Scientist: The target is an immunoglobulin-like domain-containing protein from Phocaeicola, possibly just one domain of it: MRVVPCVLGTSSDFICVDIFNNSDFRISCGTYYDFQRFQFNKWVDIDFGDMAWEAGIYYINRKRNRVLKCYLNKEKYKYTPGKYRVIKYVTIEKEIYEKRKVVADFILK

The starting design is a 67-residue minibinder: NSDSIRRKNEQARRHAEKLRARAARAGSLEEKRETFLQALELQGRTDDPESKRILPEMIEKLKKEIQ

This is the structural model for those sequences.
């Protein structure tokens, strides 16, 4: 997974995440994501407060990619220039549904 | 911090309860499959004890229904 572009201005309202399924299985994920900020040599969770996540599932077929939007929710958190990352939680649709955490870095300037 | 963790856990619990209600009333195979995958996603990301109690039974029931 990667953020495209991975360097953005603080005026941006969302990031685009490009998730490439390099497996032979369909993968799926919901609308949920986490953001973290690199601060004090640690990844610190960004707290969006009370938030409702839309229902829905995104599918990514084998050997395909999908671009998803992850909104910064600037009404809930004040972003400053710095190093950030996005976290998505995906399921690989094998015989056993394998859960994975995928991460990508981005910079706000 | 403890307030952020508590809020995340409360959100996860509320989401798990909504998924359980949706699972109980789901009418179509598509709706059951979407609920199942959303429950799996929540199970993989949450540390909330109540969500961890609710999700396994709902997931197994949905898994059987979508087969």

Where do they meet?

Colleague: The binder's first helix faces an acidic patch formed by target Asp34, Asp45, Asp47 and Asp50. Its second helix lies across a more hydrophobic surface that includes target Tyr32, Ile57, Tyr59, Tyr89 and Tyr97, with Lys99 nearby. All the structures and binding effects here are computed, and none has been tested experimentally.

Scientist: What does p.Arg45Tyr do to the binder?

Colleague: Predicted affinity is essentially unchanged. Arg45, on the second helix, rests against target Tyr32 and Tyr89, and tyrosine does the same. Either a guanidinium group or an aromatic ring can lie against such rings, which may explain the tie. Arginine stays.

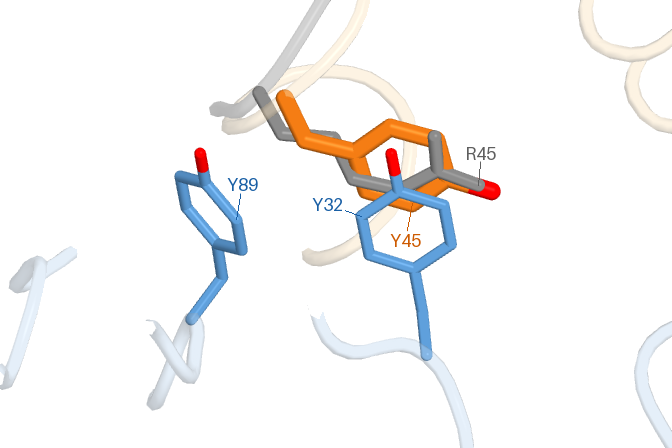
The p.Arg45Tyr site beside target Tyr32 and Tyr89, with the old side chain gray, the new one orange and target residues blue. Here and below, any dashes link polar atoms that lie close in one sampled model; only those that persist from model to model count as bonds in the text.

Scientist: How does p.Lys8Arg/p.Gln43Tyr fare?

Colleague: It underperforms in silico. On the first helix, Lys8 forms salt bridges with target Asp34 and Asp45; arginine keeps Asp34 but trades Asp45 for a hydrogen bond to target Tyr32. On the second, Gln43 hydrogen-bonds to target Lys99, which tyrosine only grazes. Either loss could be responsible.

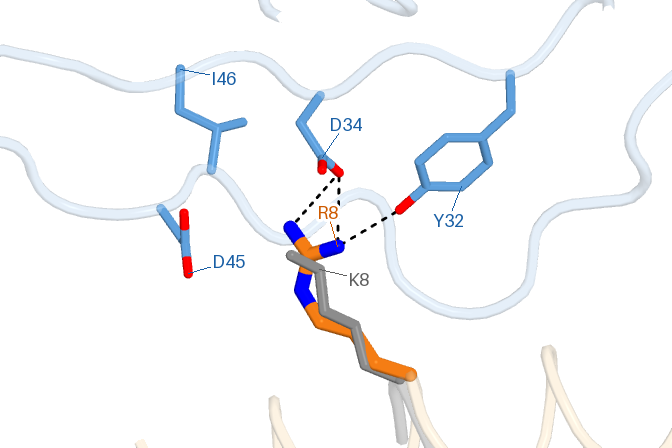
The p.Lys8Arg substitution with target Tyr32, Asp34, Asp45 and Ile46.

Scientist: And p.Gln38His/p.Arg45Lys?

Colleague: Predicted affinity is far lower. Gln38, on the second helix, normally hydrogen-bonds to the backbone of target Gly56 and touches Ile57, while Arg45 meets the target's Tyr32 and Tyr89. The mutant cannot be placed reliably on the target, so its contacts are unknown and neither substitution can be singled out.

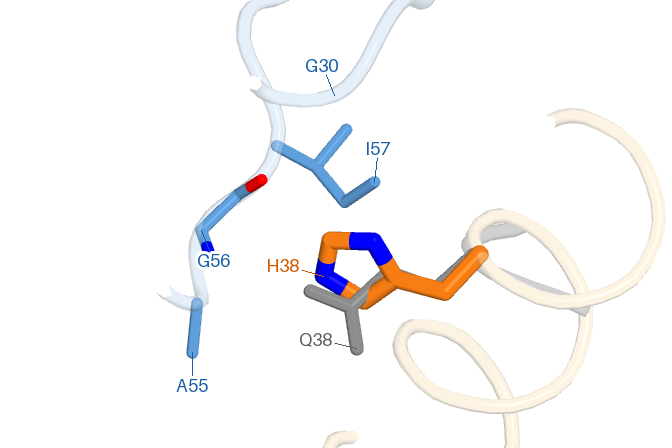
The p.Gln38His substitution near target Gly30, Ala55, Gly56 and Ile57.

Scientist: What about p.Glu34Leu?

Colleague: It performs about as well as the starting design in silico. Glutamate and leucine both lean on target Ile57 from the second helix. Leucine looks the more natural partner for a hydrophobic side chain, but that brings no clear gain here, and it is not kept.

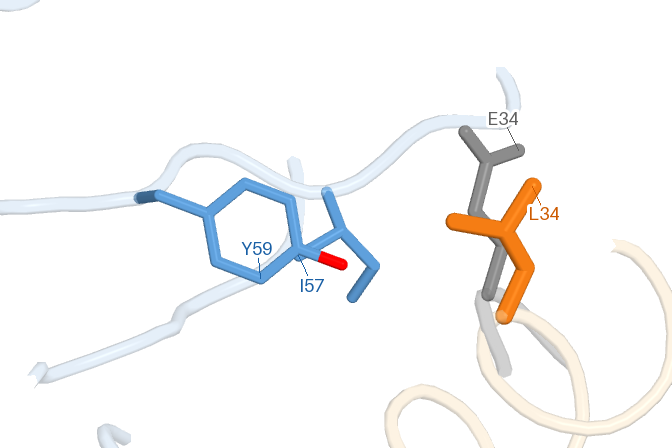
The p.Glu34Leu substitution beside target Ile57 and Tyr59.

Scientist: What happens with p.Gln43Trp?

Colleague: Predicted affinity is lower. Tryptophan lies against target Lys99 but loses glutamine's hydrogen bond to it. The amide oxygen is a good acceptor for lysine's ammonium group, and a large ring apparently does not make up for it.

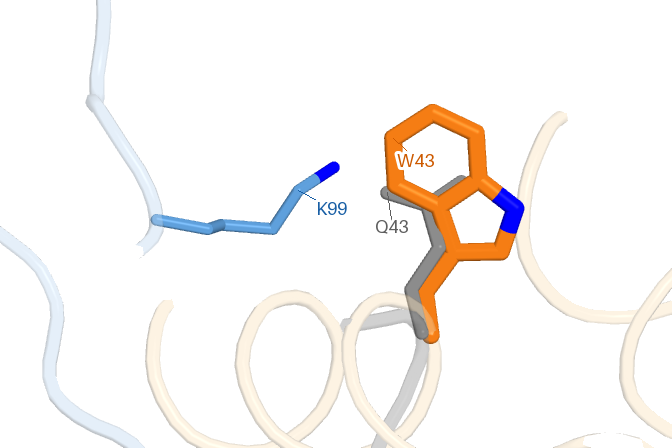
The p.Gln43Trp substitution next to target Lys99.

Scientist: And p.Leu40Ser?

Colleague: That mutant underperforms badly in silico. Leu40, on the second helix, sits against the ring of target Tyr97, and with serine no dependable binding arrangement emerges. A small polar side chain probably gives up needed hydrophobic contact, and serine also favors a helix less than leucine does.

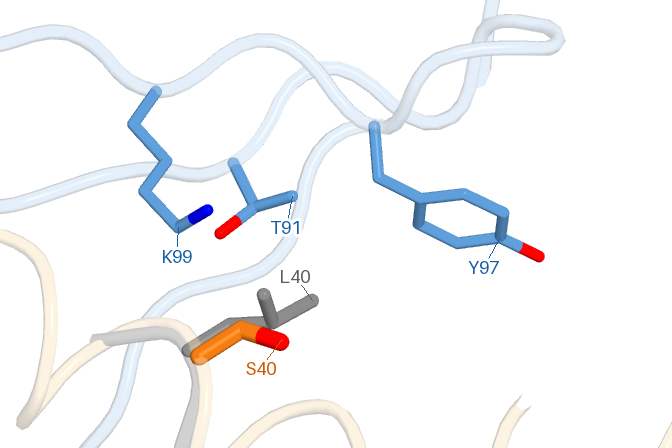
The p.Leu40Ser substitution among target Thr91, Tyr97 and Lys99.

Scientist: How about p.Gln38Met?

Colleague: Predicted affinity is higher. Glutamine's hydrogen bond to the backbone of target Gly56 disappears, but methionine settles along target Ala55, Gly56 and Ile57. A flexible, nonpolar side chain seems to suit this loop better than an amide. This mutant becomes the working design.

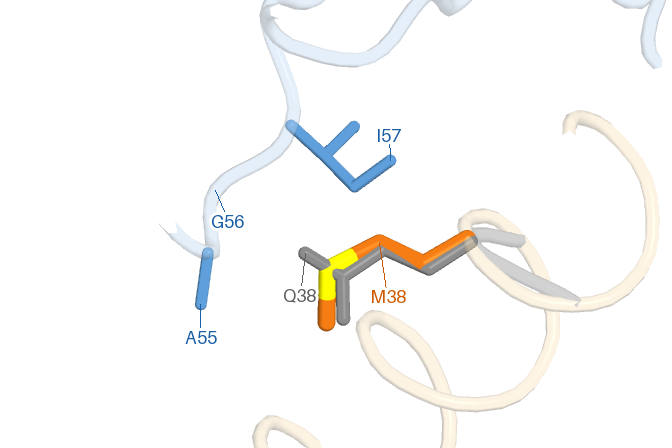
The p.Gln38Met substitution along target Ala55, Gly56 and Ile57.

Scientist: On that background, what does p.Arg7Gln/p.Leu40His do?

Colleague: It underperforms the working design by a wide margin in silico. Arg7, on the first helix, loses its salt bridge to target Asp47, and glutamine merely brushes that loop. His40 touches target Tyr97 and Lys99 and hydrogen-bonds to the Tyr97 backbone, but binder Glu41 no longer packs against target Gly30. The lost charge pair or the more polar residue at 40 could each contribute.

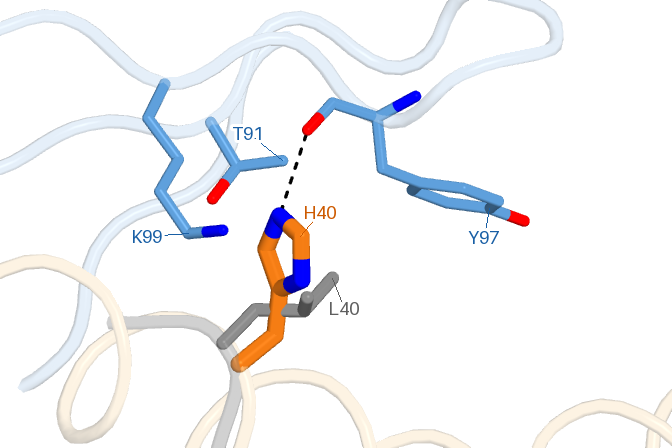
The p.Leu40His substitution with target Thr91, Tyr97 and Lys99.

Scientist: And p.Gln11Ser/p.Arg14Tyr?

Colleague: Predicted affinity holds about level. In the working design, Gln11 hydrogen-bonds to the backbone of target Met51 and Arg14 pairs with target Asp50. Neither replacement keeps a stable contact, so these first-helix interactions look dispensable, perhaps because water competes well for them. The mutant is not adopted.

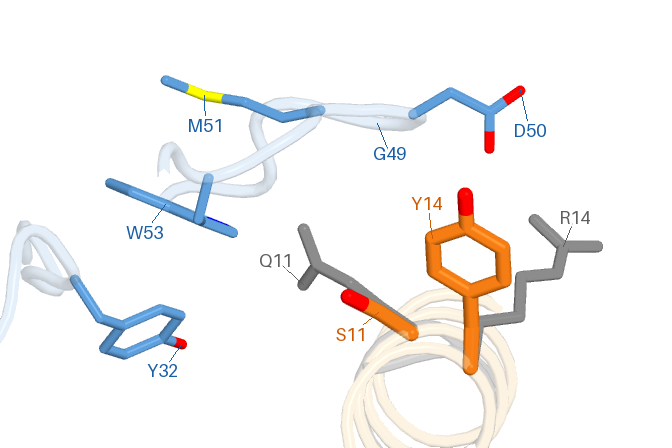
The p.Gln11Ser/p.Arg14Tyr substitutions facing target Tyr32, Gly49, Asp50, Met51 and Trp53.

Scientist: What does p.Met38Ile give?

Colleague: Much lower predicted affinity. Isoleucine touches the same target residues as methionine, Ala55, Gly56 and Ile57, so the contacts alone do not explain it. Its branch close to the backbone may fit the helix or the loop poorly. Being hydrophobic is evidently not enough here.

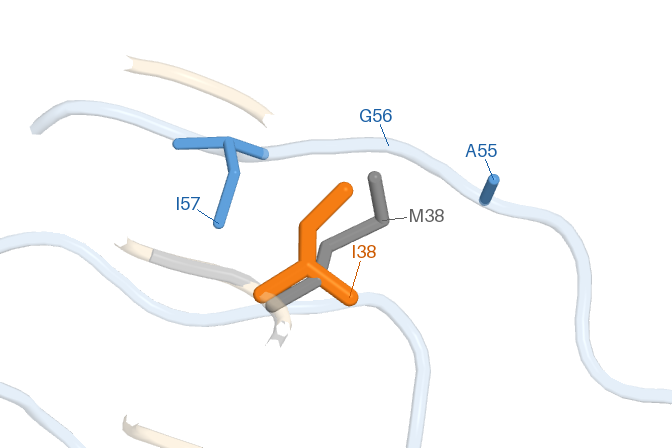
The p.Met38Ile substitution against target Ala55, Gly56 and Ile57.

Scientist: How does p.Arg22Val/p.Phe36Leu compare?

Colleague: It is on a par with the working design in silico. Arg22, on the first helix, scarcely reaches target Ala55, and valine makes no lasting contact. On the second helix, leucine takes over phenylalanine's contact with target Tyr97. Binder Leu37 and Lys63 gain contacts with target Glu93 and Tyr97, respectively, while binder Glu34 loses target Ile57 and Met38 loses target Gly56. These shifts may cancel, and the working design stands.

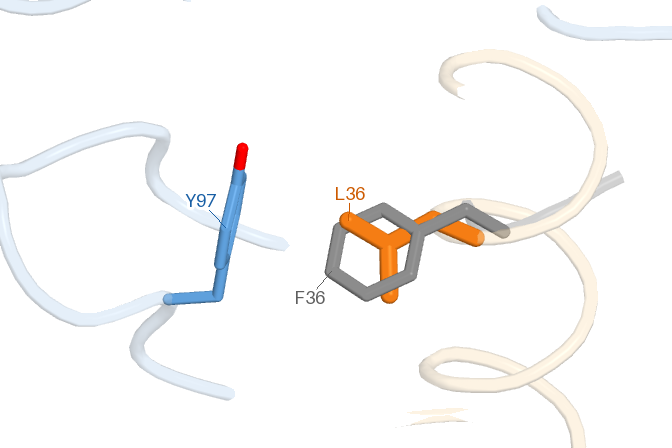
The p.Phe36Leu substitution beside target Tyr97.

Scientist: And p.Arg33Phe/p.Glu41Arg?

Colleague: Predicted affinity drops steeply. Both sit on the second helix. Arg33 is close to the like-charged target Arg26, so replacing it might seem helpful. Glu41, however, rests on target Gly30 and hydrogen-bonds to its backbone, and arginine cannot accept a hydrogen bond as a carboxylate does. That is a plausible cause, but the mutant has no trustworthy placement and the substitutions are not separated.

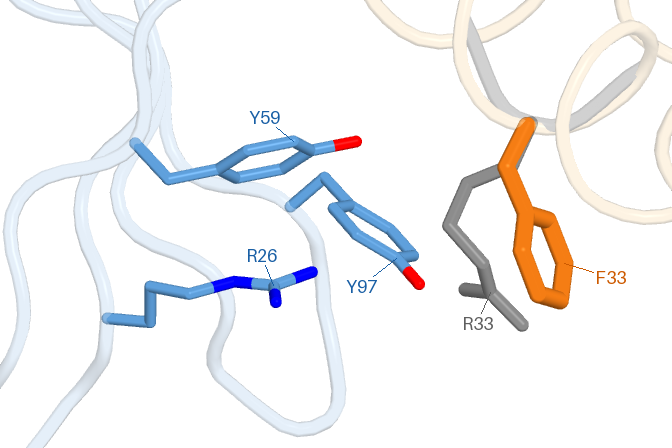
The p.Arg33Phe substitution, overlaid on the earlier design's pose, with target Arg26, Tyr59 and Tyr97.

Scientist: What about p.Arg14Ser/p.Phe36Tyr?

Colleague: In silico it underperforms heavily. Ser14 gives up the salt bridge to target Asp50, Tyr36 still meets target Tyr97, and binder Arg7 gains packing against target Asp47. Since losing that bridge is tolerated in the Tyr14 mutant, the contacts offer little explanation. The added hydroxyl at 36 or a less stable first helix might be at fault.

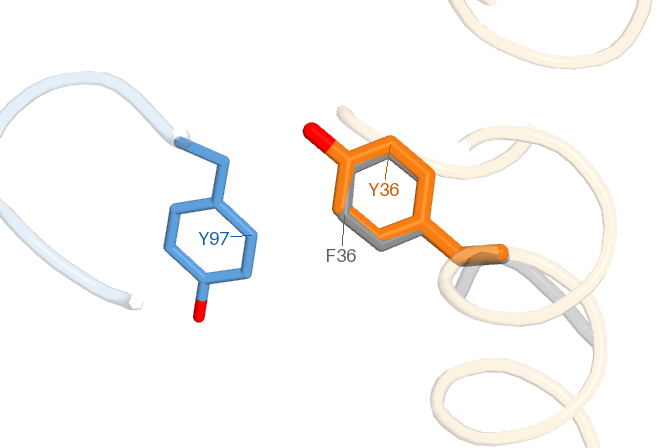
The p.Phe36Tyr substitution next to target Tyr97.

Scientist: What does p.Arg45Tyr do now that Met38 is present?

Colleague: Again, predicted affinity hardly moves. Tyrosine keeps arginine's contacts with target Tyr32 and Tyr89, and binder Gln11 picks up packing against target Met51. That is not enough to displace the working design.

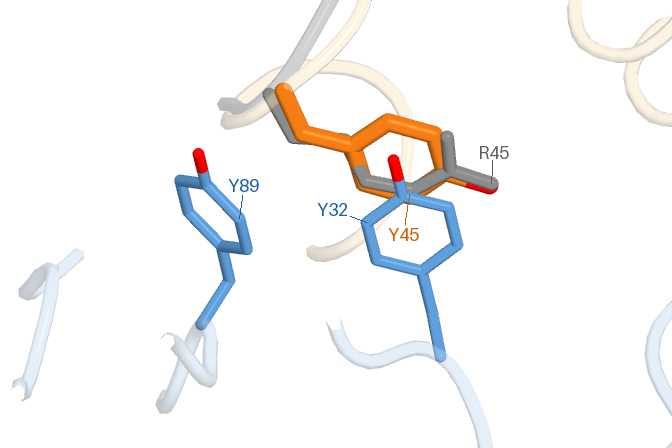
The p.Arg45Tyr substitution in the Met38 design, with target Tyr32 and Tyr89.

Scientist: And p.Glu34Leu/p.Arg45Tyr?

Colleague: The pair outperforms the working design in silico and is carried forward. Leu34 meets target Ile57, and Tyr45 meets target Tyr32 and Tyr89, just as their predecessors do. Binder Gln43 gains packing against target Lys99, while Met38 loses touch with target Gly56. Two charged residues on hydrophobic surface become uncharged, which may make burying them less costly. Neither helps alone where tried, though Leu34 is never tried singly alongside Met38, so the credit cannot be divided.

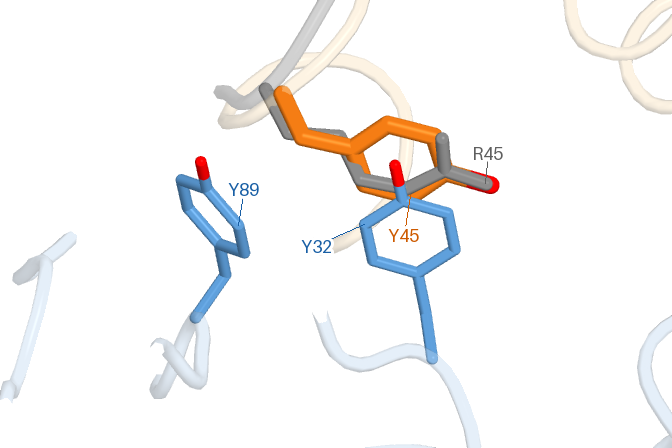
The p.Arg45Tyr substitution in the double mutant, with target Tyr32 and Tyr89.

Scientist: From there, how does p.Ser4Arg/p.Arg7Ala do?

Colleague: Predicted affinity is lower. Early in the first helix, Arg4 keeps serine's contact with target Asp47 and adds a salt bridge to target Asp45. Ala7, though, loses arginine's bridge to Asp47 and makes no consistent contact. Moving the positive charge a turn along the helix does not seem to be an even trade.

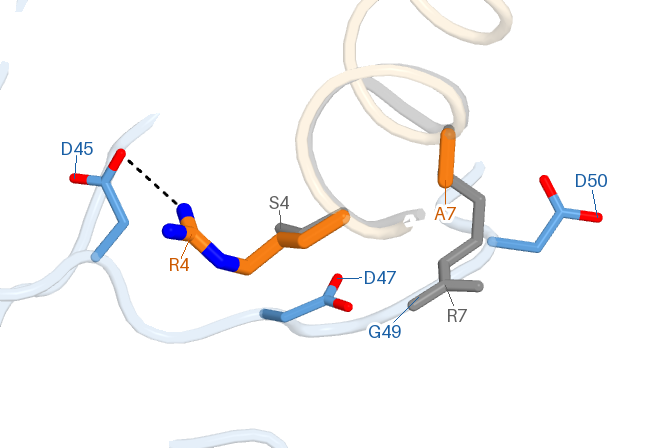
The p.Ser4Arg/p.Arg7Ala substitutions near target Asp45, Asp47, Gly49 and Asp50.

Scientist: And p.Arg7Lys?

Colleague: This also underperforms in silico. Lysine keeps the charge, yet the salt bridge to target Asp47 disappears and nothing persistent replaces it. That suggests the position needs arginine's reach and its broad guanidinium group.

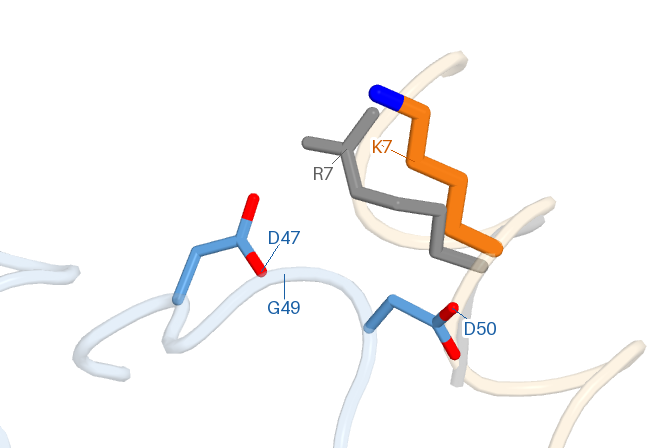
The p.Arg7Lys substitution facing target Asp47, Gly49 and Asp50.

Scientist: What does p.Leu37Phe/p.Met38Asn do?

Colleague: It leaves predicted affinity far lower. On the second helix, Phe37 keeps leucine's contacts with target Ile57 and Tyr59 and adds Glu93 and Tyr97, while binder Leu34 gains target Gly56. Asn38 hydrogen-bonds to that glycine's backbone but abandons methionine's packing on target Ala55 and Ile57. Losing methionine is a likely cost, although crowding by phenylalanine cannot be excluded.

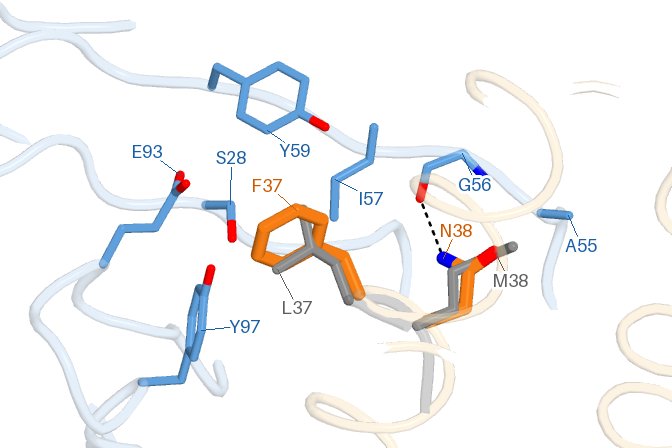
The p.Leu37Phe/p.Met38Asn substitutions with target Ser28, Ala55, Gly56, Ile57, Tyr59, Glu93 and Tyr97.

Scientist: Which design comes out best overall?

Colleague: The one carrying p.Glu34Leu/p.Gln38Met/p.Arg45Tyr. Its predicted affinity is far higher than the starting design's, and its interface is modeled with confidence.

Its sequence is: NSDSIRRKNEQARRHAEKLRARAARAGSLEEKRLTFLMALELQGYTDDPESKRILPEMIEKLKKEIQ

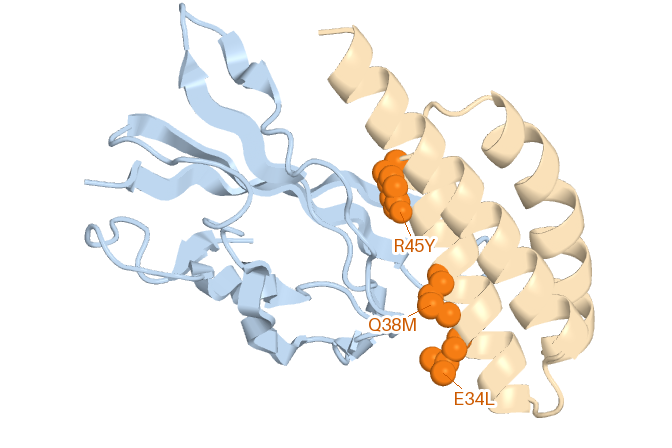
The whole final complex, with the target pale blue, the binder pale orange and the side chains that differ from the start as orange spheres.

Scientist: So what does this target want from a binder?

Colleague: The predictions favor a largely nonpolar second helix. Methionine at 38 suits the target's Ala55 to Ile57 loop, and leucine at 40 suits target Tyr97. Leu37 covers target Ile57 and Tyr59, and position 36 meets target Tyr97 with phenylalanine or, apparently, leucine. Leu34 against target Ile57 and Tyr45 against target Tyr32 and Tyr89 are favored together.

They also favor keeping particular polar contacts: binder Arg7 with target Asp47, and binder Gln43 with target Lys99. Binder Lys8 with target Asp34 and Glu41 with the target Gly30 backbone look worth retaining, though both are changed only in double mutants. Binder positions 11, 14 and 22 seem more forgiving.

The predictions argue against isoleucine at 38, serine at 40, lysine at 7 and tryptophan at 43. Double mutants add weaker warnings about histidine or asparagine at 38, histidine at 40, tyrosine at 36 or 43, and arginine at 41. In these models, side-chain shape and placement appear to count for more than matching charge or adding contacts.